Side-chain requirements for an antibody against a ribonuclease P protein

A surface that mixes positive charge with exposed hydrophobic groups poses a double problem for a binder. Charged groups must find partners to replace the water they lose, while the nonpolar groups beside them must be closely covered. The site examined here, on the ribonuclease P protein component of Nitrosomonas, was of this kind, with arginine and lysine lying among aromatic and aliphatic residues.

The target sequence was: MVRKKYSLPRNRRLHHAKAFSAVFRYRHQVRGNYVQVYAKPNGLSFSRLGLIVSKKVERSAVKRNRIKRILRETFRTFQSCDNAVQMDWVMRQQLPISAEISRQLIAEIRLLMQQLQKCHDS

The starting antibody Fv was: VH: QVQLVQSGAEVKKPGSSVKVSCKASGGFLFNSIVSWVRQAPGQGLEYLGYIVPLSGEARYNQKFKGRVTITADKSTSTAYMELSSLRSEDTAVYYCARTQFSQITGDTILYWGQGTMVTVSS VL: DVVMTQSPLSLPVTLGQPASISCRSSQSIDEDDGDYDLYWFQQRPGQSPRRLIYKVSNRDSGVPDRFSGSGSGTDFTLKISRVEAEDVGVYYCMQESGGLWTFGQGTKLEIK

A model of the two together, with the target as the first chain:
């Protein structure tokens, strides 16, 4: 069965510098081996994702697109607490990422998101 | 305290290989990178490459590609740098450095080994 | 490809006086959190290098506040407001990209 939505809708993405800057200035972040993740509560009914996958870190456009797909899919499928605070997330690639470590990358992102995810008290 | 303890000084003949070890007390943390730097007598610092111990993936300064191999053994918390086809200009102090990522701030902490003198003489 | 150029290469300073070391990158340095991946290291005689400053202007733990870093784009500066005897050594700037490090040539700071 083919998925209808395996990319993020436009309203679930961070696009402009102000949104990224607001997340960075909140200073809620964690670094893994390959990716640094930032998060800020957004007050919306849904979470959003911004990506920083630069040519200076990953020179191949094909590899950059593959990495973006992995990051977006991991974001879409992330589950946390029952009462999750909706957040604006930023994921920044720090090191080149080979195809051989795609599963390790997914595991890293989930761990980092779990550490940053805020939950409402019941 | 975290310490990096390197293997002892070595004297090698041209054309041979050297393997320098770097042991981390307290183990490798999953969010760390081990880098290797050398310094010839009276000269500046020169970067060799890094390894991500969790994945085993290494990258090298292009100048040394083909002659340098960086590995890690998670069970002994030890990283290794092997330089082959030694020449007299490879005479240097070789340092390991461990970059550890803060879970709270995303900042890094950098630890250095004591250095290993490698002398290549004919 | 990136070349890091330090100036001066030799810096004699009178005790208690300020010192300033310049670092220039051949290409614009990557930003991270609004800061660049530009670092300063100190190497005292006979010792391993020590990081002083990370991401342009942030002092590492235990680094005295007389050390400060600044700059943007291709031009960066390390300042010591009052040089002390323990500051003797060689200072390196370093740019990091994709995990790979590129050092400047070093600046030897000496007490006159």
């Amino acid at each position: 069965m083919v998925r209808k939505k395996y990319s993020l809708p436009r309203n679930r993405r961070l696009h402009h510098a102000k949104a990224f800057s607001a997340v960075f200035r909140y200073r809620h972040q964690v670094r893994g081996n390959y990716v640094q993740v930032y998060a800020k509560p957004n007050g919306l009914s849904f979470s959003r994702l911004g990506l920083i996958v630069s040519k200076k870190v990953e020179r191949s456009a094909v590899k950059r697109n593959r990495i973006k797909r992995i990051l977006r899919e991991t974001f879409r499928t992330f589950q946390s607490c029952d009462n999750a605070v909706q957040m604006d997330w930023v994921m920044r690639q720090q090191l080149p990422i080979s195809a051989e470590i795609s599963r390790q990358l997914i595991a890293e992102i989930r761990l980092l998101m779990q550490q940053l995810q805020k939950c409402h008290d019941s | 305290q975290v310490q990096l303890v390197q293997s002892g000084a070595e004297v090698k003949k041209p054309g041979s290989s050297v393997k320098v070890s770097c042991k981390a007390s307290g183990g490798f943390l999953f969010n760390s990178i081990v880098s290797w730097v050398r310094q010839a007598p009276g000269q500046g610092l020169e970067y060799l490459g890094y390894i991500v111990p969790l994945s085993g993936e290494a990258r090298y300064n292009q100048k040394f590609k083909g002659r340098v191999t960086i590995t890690a053994d998670k069970s002994t918390s030890t990283a290794y740098m092997e330089l082959s086809s030694l020449r007299s200009e490879d005479t240097a102090v070789y340092y390991c450095a461990r970059t550890q990522f803060s879970q709270i701030t995303g900042d890094t902490i950098l630890y250095w080994g004591q250095g290993t003198m490698v002398t290549v003489s004919s | 490809d990136v070349v890091m150029t330090q100036s001066p290469l030799s810096l004699p300073v009178t005790l208690g006086q300020p010192a300033s070391i310049s670092c220039r990158s051949s290409q614009s340095i990557d930003e991270d959190d609004g800061d660049y991946d530009l670092y300063w290291f100190q190497q005292r005689p006979g010792q391993s290098p020590r990081r002083l400053i990370y991401k342009v202007s942030n002092r590492d733990s235990g680094v005295p506040d007389r050390f400060s870093g600044s700059g943007s784009g291709t031009d960066f500066t390390l300042k010591i407001s009052r040089v002390e005897a323990e500051d003797v050594g060689v200072y390196y700037c370093m740019q990091e990209s994709g995990g790979l490090w590129t050092f400047g040539q070093g600046t030897k700071l000496e007490i006159k």

All structures and all effects on binding came from computation, and none from experiment. The prefixes H: and L: mark the antibody's heavy and light chains, target residues carry no prefix, and numbering is sequential along each chain. In every round a variant was compared with the parent sequence, the best design up to that point.

The first round introduced L:Asp32Pro in CDR-L1, where the aspartate had lain against Arg92 and formed a salt bridge with it. The substitution was predicted to be beneficial and entered the parent sequence. Proline rested on Ile52, in a target strand, while the neighbouring L:Glu31 gained salt bridges to Lys56 and Arg92. The ring probably supplied nonpolar contact while holding the loop so that another carboxylate could serve the arginine.

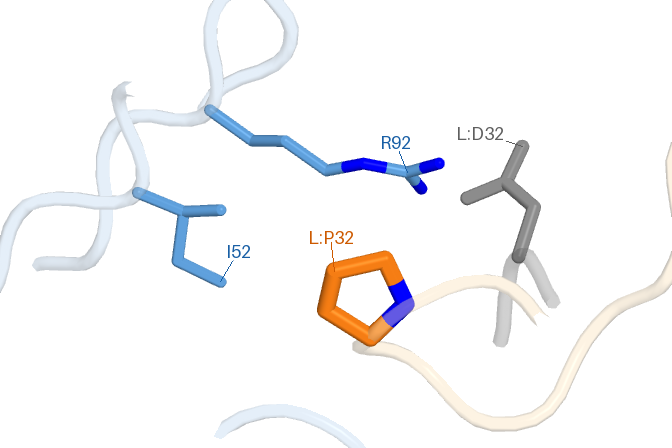
L:Asp32Pro beside Ile52 and Arg92, with the old binder laid onto the new pose, the old side chain in gray, the new one in orange and target residues in blue. Only one of the repeated predictions is pictured each time, with dashes for its possible hydrogen bonds; the text goes by what most predictions agree on, which may be fewer bonds.

In round two, H:Gln103Trp replaced a CDR-H3 glutamine that only grazed Val30, Arg31, Leu112 and Gln115. The prediction was neutral, and the parent sequence stood. Tryptophan lay against Val30, Gly32, Leu111 and Leu112, but the backbone hydrogen bond from H:Phe30 to Asn33 disappeared. The added packing may have been offset by the cost of accommodating so large a ring.

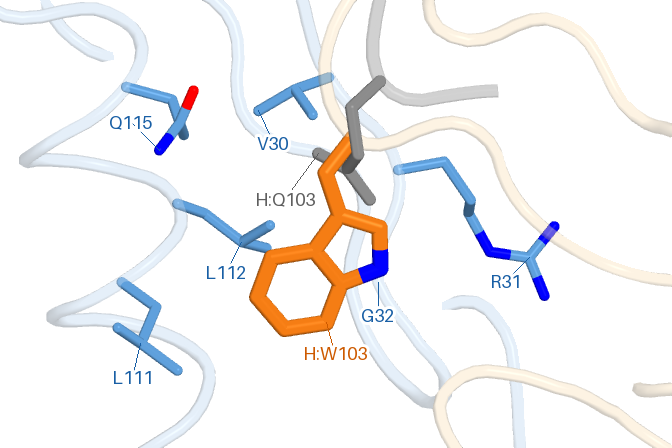
H:Gln103Trp with Val30, Arg31, Gly32, Leu111, Leu112 and Gln115.

Round three tested L:Asp33Met. This aspartate had touched Phe24, hydrogen-bonded to Tyr38 and paired with Arg92. Methionine was predicted to be deleterious and was not kept. It contacted the same residues without the polar bonds, and L:Glu31 lost its bridge to Lys56, although H:Phe101 gained contact with Asn33. Packing alone was apparently a poor replacement for the carboxylate.

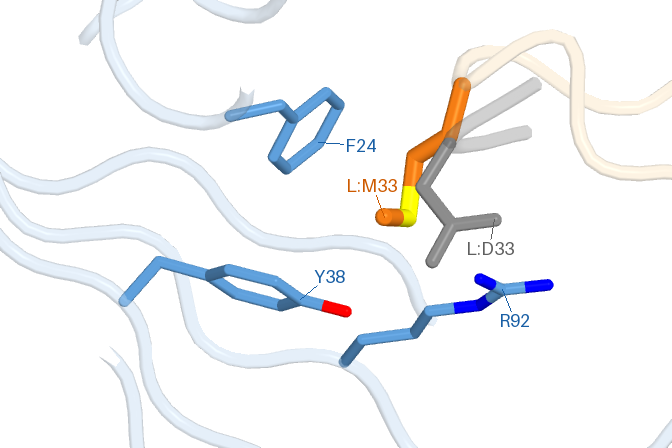
L:Asp33Met among Phe24, Tyr38 and Arg92.

The same aspartate, with its bonds to Tyr38 and Arg92, became an amide in round four through L:Asp33Asn. The predicted effect was strongly deleterious, so aspartate stayed. Asparagine retained only the Phe24 contact. Because the two residues are nearly alike in size, the result pointed to the charge and hydrogen-bond acceptors of the carboxylate. Methionine had perhaps suffered less because its broader packing gave some compensation.

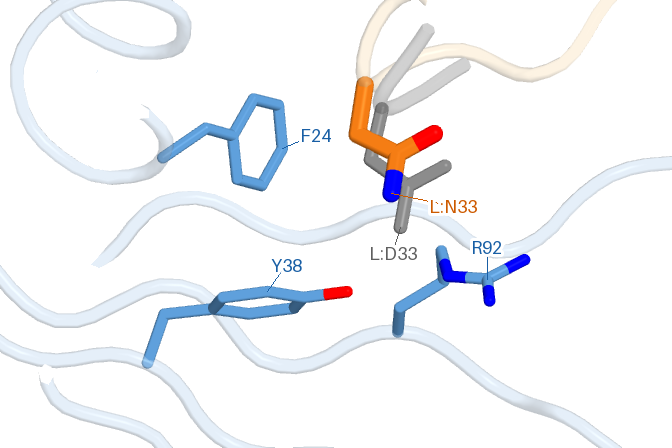
L:Asp33Asn with Phe24, Tyr38 and Arg92.

Round five combined L:Glu31Asp/L:Pro32Ile/L:Gly98Ala. The glutamate had bridged Lys56 and Arg92, the proline had covered Ile52, and the CDR-L3 glycine had brushed Gln94, Leu95 and Pro96. Together the substitutions were predicted to be neutral, leaving the parent sequence unchanged. L:Asp31 held no lasting contact, L:Ile32 met Ile52 and Arg92, and L:Ala98 reached Val57. Elsewhere L:Asp30 paired with Lys56, and H:Ile33 left Leu95. Gains and losses may have cancelled, but this variant could not separate them.

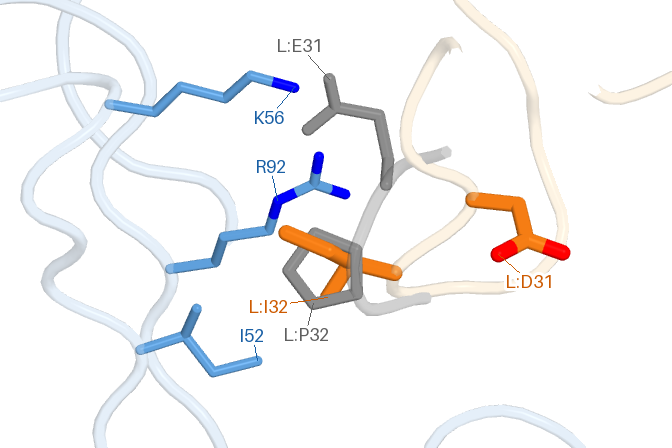
L:Glu31Asp/L:Pro32Ile near Ile52, Lys56 and Arg92.

In round six, L:Asp37Trp put a bulky ring in place of an aspartate in marginal contact with Arg92. It was predicted to be deleterious and was discarded. Tryptophan settled against Arg31, Arg92 and Gln94, and L:Glu96 gained a salt bridge to Arg31, while H:Phe30 lost its backbone bond to Asn33. These contacts did not readily explain the result, though removing an acid near arginines may have contributed.

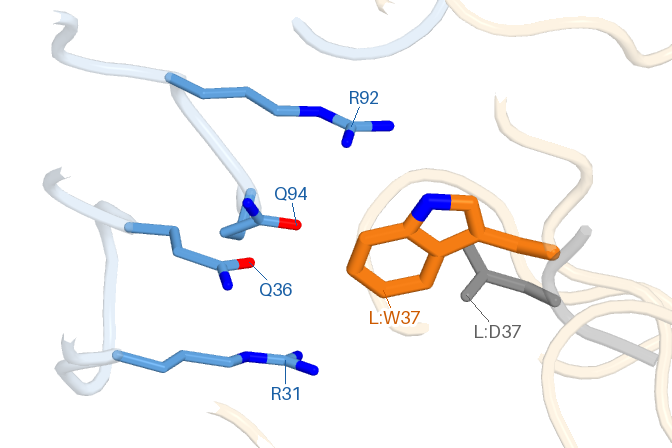
L:Asp37Trp with Arg31, Gln36, Arg92 and Gln94.

Round seven examined L:Gly98Ala alone, at the glycine that skirted Gln94, Leu95 and Pro96. Predicted to be beneficial, it was carried forward. Alanine again packed against Val57, and H:Asn31 gained a hydrogen bond to the backbone of Asn33. A methyl group plausibly filled a small nonpolar gap while making the loop less flexible. This suggested that its companions in round five had masked a gain.

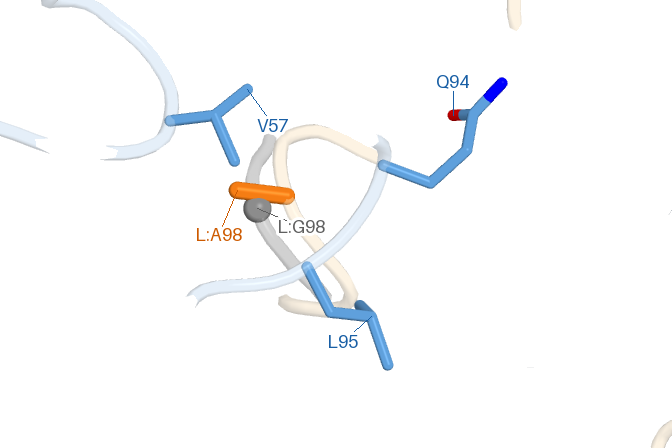
L:Gly98Ala beside Val57, Gln94 and Leu95.

Round eight made H:Ile104Ala, shortening a CDR-H3 side chain that had only glancing contact with Gln29. The change was predicted to be deleterious, and the parent sequence was retained. Alanine found no stable partner, and the bond from H:Asn31 to Asn33 was lost. With so little direct contact at stake, the cost may have arisen indirectly, through the shape of the loop.

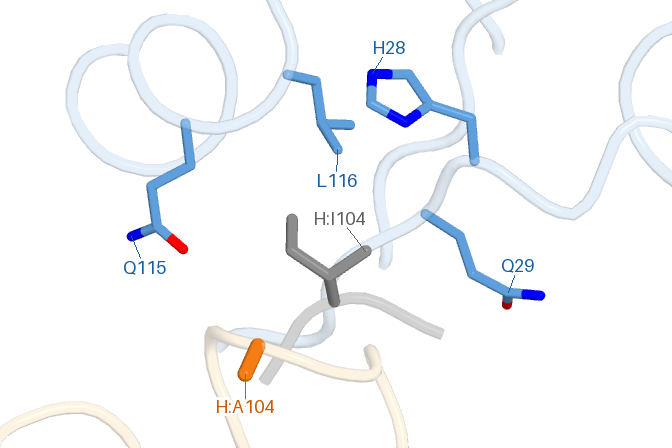
H:Ile104Ala with His28, Gln29, Gln115 and Leu116.

H:Asn31Ser/L:Pro32Tyr/L:Ala98Arg followed in round nine. The asparagine had touched Gly32 and bonded to the Asn33 backbone, the proline had rested on Ile52 and Arg92, and the alanine on Val57. This set was predicted to be strongly deleterious and was dropped. The complex could not be modelled reliably, so no new contacts could be assigned. Crowding by the larger residues, or added positive charge near a basic surface, was plausible, but no single substitution could be blamed.

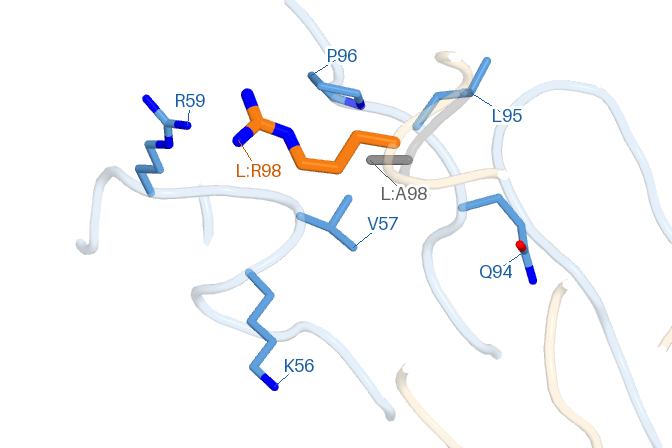
L:Ala98Arg with target residues Lys56, Val57, Arg59, Gln94, Leu95 and Pro96.

Round ten altered CDR-H3 with H:Ser102Leu/H:Ile104Ala/H:Thr108Asn. The serine had lightly touched Val30 and Arg31, the isoleucine had grazed Gln29, and the threonine had made no persistent contact. The combination was predicted to be beneficial, and all three joined the parent sequence. H:Leu102 only brushed Val30, and H:Asn108 had no steady partner. The new bonds came from the main chain, with the H:Ala104 backbone bonding to Gln115 and that of H:Gly106 to the backbone of Gln29. Since H:Ile104Ala alone had been unfavourable, one or both of its companions probably helped the loop adopt a better-fitting shape.

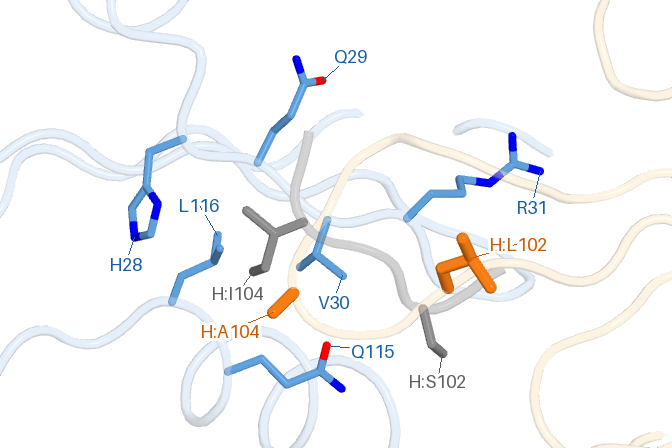
H:Ser102Leu/H:Ile104Ala with His28, Gln29, Val30, Arg31, Gln115 and Leu116.

Round eleven brought H:Phe30Tyr/H:Ser32His/L:Asp30Glu. Both CDR-H1 residues had hydrogen-bonded to Asn33 through their backbones, while the aspartate had scarcely reached Lys56. The prediction was strongly deleterious, and none was adopted. The antibody shifted on the target: H:Tyr30 contacted Asn33 and Gln104 and made a backbone bond to Tyr34, while the other new residues had no lasting partners. H:Asn31 lost its hold on Arg31 and Gly32, H:Tyr50 left Leu95, and L:Lys55 approached the similarly charged Arg31. These disruptions seemingly outweighed gains such as a salt bridge from H:Glu57 to Lys63, although their source was not isolated.

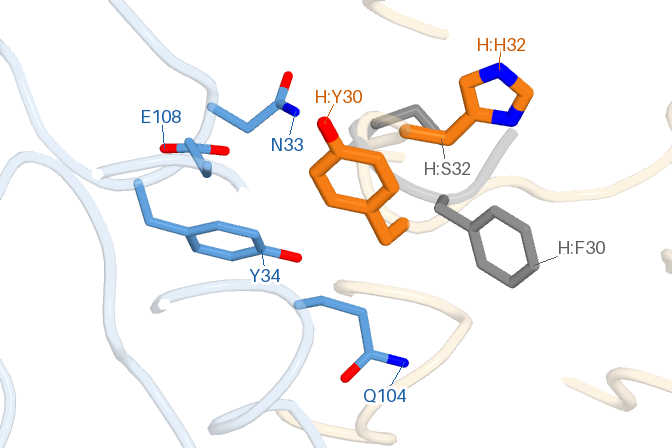
H:Phe30Tyr/H:Ser32His near Asn33, Tyr34, Gln104 and Glu108, with the old binder laid onto the new pose.

In round twelve, L:Asp35Ser replaced an aspartate paired with Arg27. It was predicted to be neutral, and the parent sequence kept its aspartate. Serine made no steady contact, and H:Phe30 lost its bond to Asn33. Arg27 lay in a target loop, where a salt bridge may have been worth little more than the hydration it displaced.

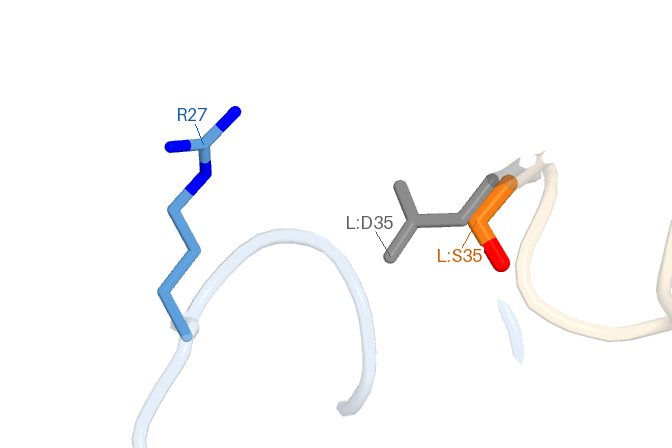
L:Asp35Ser beside Arg27.

Round thirteen tested L:Pro32Ser, exchanging the ring that lay on Ile52 and Arg92 for a small polar group. Serine was predicted to be strongly deleterious and was not retained. It had no lasting contact with the target, and the losses spread: L:Asp33 no longer packed against Tyr38, L:Asp35 parted from Arg27, and H:Asn31 lost its bond to the Arg31 backbone. Proline therefore seemed to organise its neighbours as well as provide contact.

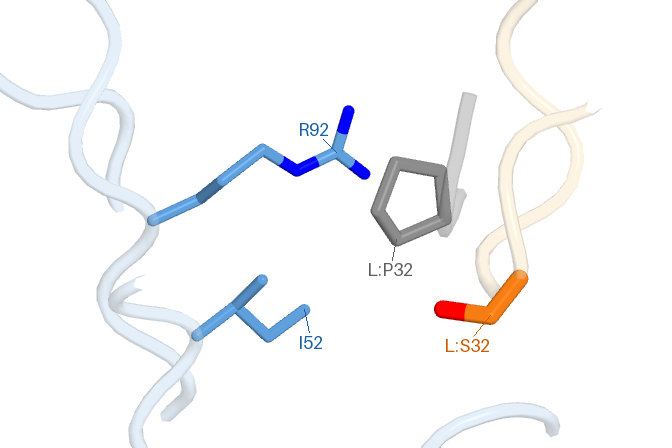
L:Pro32Ser with Ile52 and Arg92.

In round fourteen, L:Pro32Asp restored the starting residue at this contact with Ile52 and Arg92. The reversion was predicted to be deleterious, so proline remained. Aspartate paired with Arg92, but L:Glu31 lost its own bridge there and the Ile52 contact vanished. The backbone bonds of H:Ala104 and H:Gly106 were also lost, while H:Gln103 bonded to Gln115. One acid had apparently just displaced another, although keeping a direct contact may explain why aspartate cost less than serine.

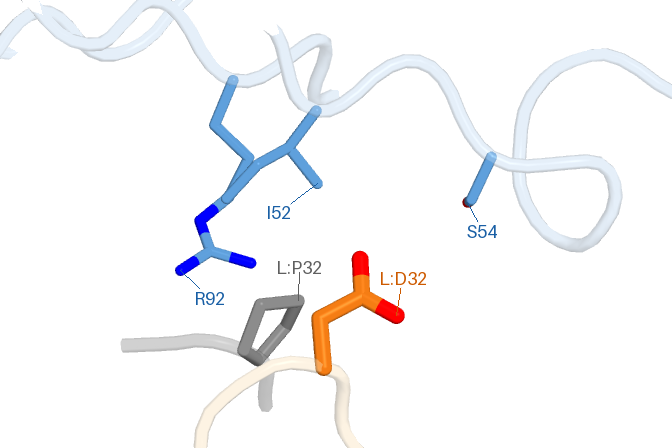
L:Pro32Asp with Ile52, Ser54 and Arg92.

Round fifteen isolated L:Glu31Asp, removing a methylene from the residue that spanned Lys56 and Arg92. This was predicted to be strongly deleterious, and glutamate was kept. Aspartate reached only Arg92, L:Pro32 lost contact with that arginine, and the backbone bonds from H:Phe30 to Asn33 and from H:Gly106 to Gln29 disappeared. Reach thus appeared to matter even with the charge preserved. In round five, the accompanying substitutions and the pairing of L:Asp30 with Lys56 may have cushioned the same change.

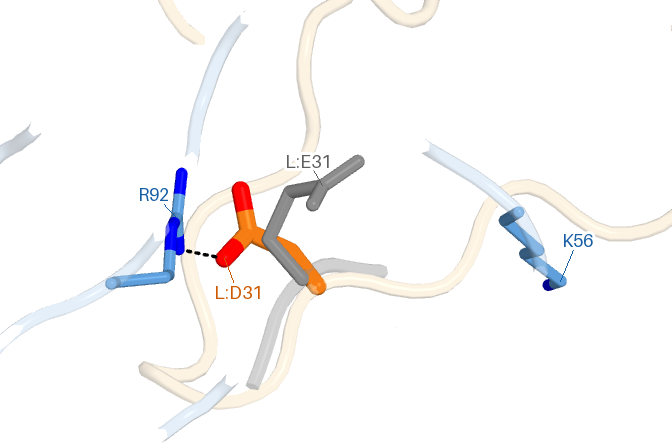
L:Glu31Asp with Lys56 and Arg92.

Round sixteen introduced H:Gln103Leu, at a glutamine now in faint contact with Val30 and Gln115. The predicted effect was neutral, and the parent sequence did not change. Leucine packed against Val30 and Leu111, and H:Phe30 also met Leu111, but the backbone bonds of H:Ala104 and H:Gly106 were lost. As with tryptophan, hydrophobic contact seemed to come at the expense of hydrogen bonding.

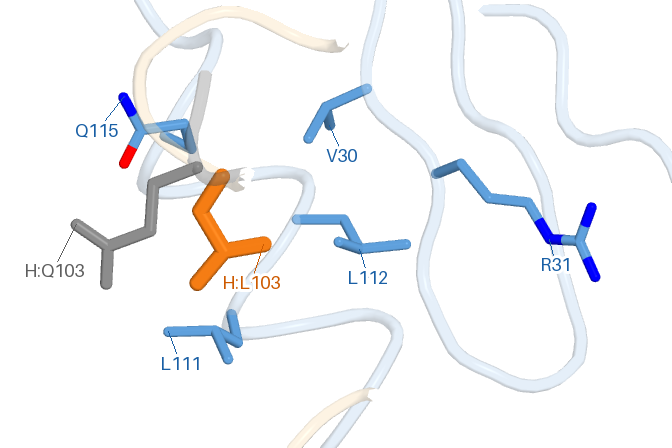
H:Gln103Leu with Val30, Arg31, Leu111, Leu112 and Gln115.

In round seventeen, L:Pro32Ile placed a branched hydrocarbon where proline met Ile52 and Arg92. It was predicted to be deleterious and was set aside. Isoleucine touched only Arg92. Salt bridges formed from L:Asp30 to Lys56 and from L:Asp37 to Arg92, but L:Glu31 lost Arg92, and H:Ala104 and H:Gly106 again lost their backbone bonds. Hydrophobicity alone did not reproduce the effect of proline, which suggested a role for its constrained backbone.

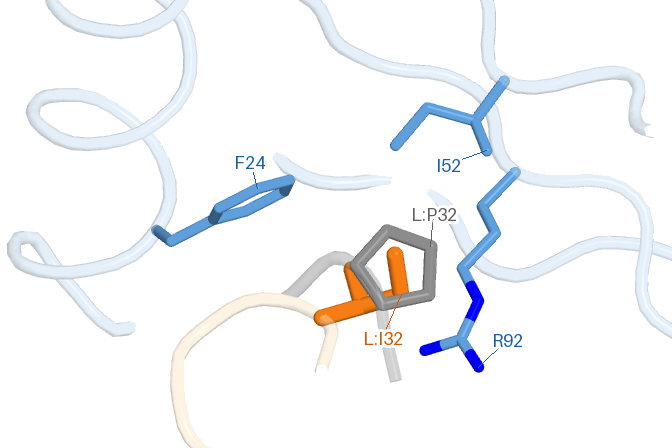
L:Pro32Ile with Phe24, Ile52 and Arg92.

The best design overall was that of round ten, carrying H:Ser102Leu/H:Ile104Ala/H:Thr108Asn and L:Asp32Pro/L:Gly98Ala. Relative to the start, these substitutions together were predicted to be strongly beneficial.

Its sequence was: VH: QVQLVQSGAEVKKPGSSVKVSCKASGGFLFNSIVSWVRQAPGQGLEYLGYIVPLSGEARYNQKFKGRVTITADKSTSTAYMELSSLRSEDTAVYYCARTQFLQATGDNILYWGQGTMVTVSS VL: DVVMTQSPLSLPVTLGQPASISCRSSQSIDEPDGDYDLYWFQQRPGQSPRRLIYKVSNRDSGVPDRFSGSGSGTDFTLKISRVEAEDVGVYYCMQESAGLWTFGQGTKLEIK

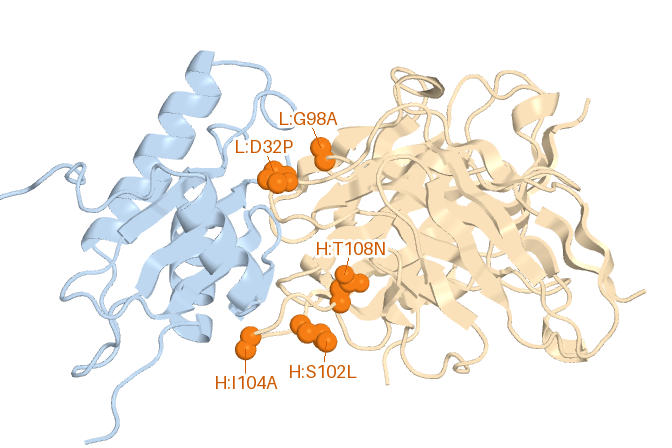
The whole final complex, with the target in pale blue, the binder in pale orange and side chains that differ from the start as orange spheres.

Against this target, the predictions favoured precisely placed acids in CDR-L1 around a compact, rigid residue. L:31 called for a glutamate long enough to span Lys56 and Arg92, L:32 for proline against Ile52 and Arg92, and L:33 for an aspartate bonding to Tyr38 and Arg92. The bridge from L:35 to Arg27 appeared dispensable. At L:98, alanine against Val57 was preferred to glycine.

On the heavy chain, the favoured model placed CDR-H1 in hydrogen-bonding contact with Asn33 and the CDR-H3 backbone against Gln29 and Gln115, the latter with H:Leu102, H:Ala104 and H:Asn108 present as a set. CDR-H2 covered Tyr34, Leu95 and Pro96, and H:Phe101 lay on Arg31, although these binder positions were never varied. Hydrophobic residues at H:103 offered no net gain. The predictions argued against shortening L:Glu31, replacing L:Pro32, neutralising L:Asp33, placing tryptophan at L:37 or trimming H:Ile104 on its own.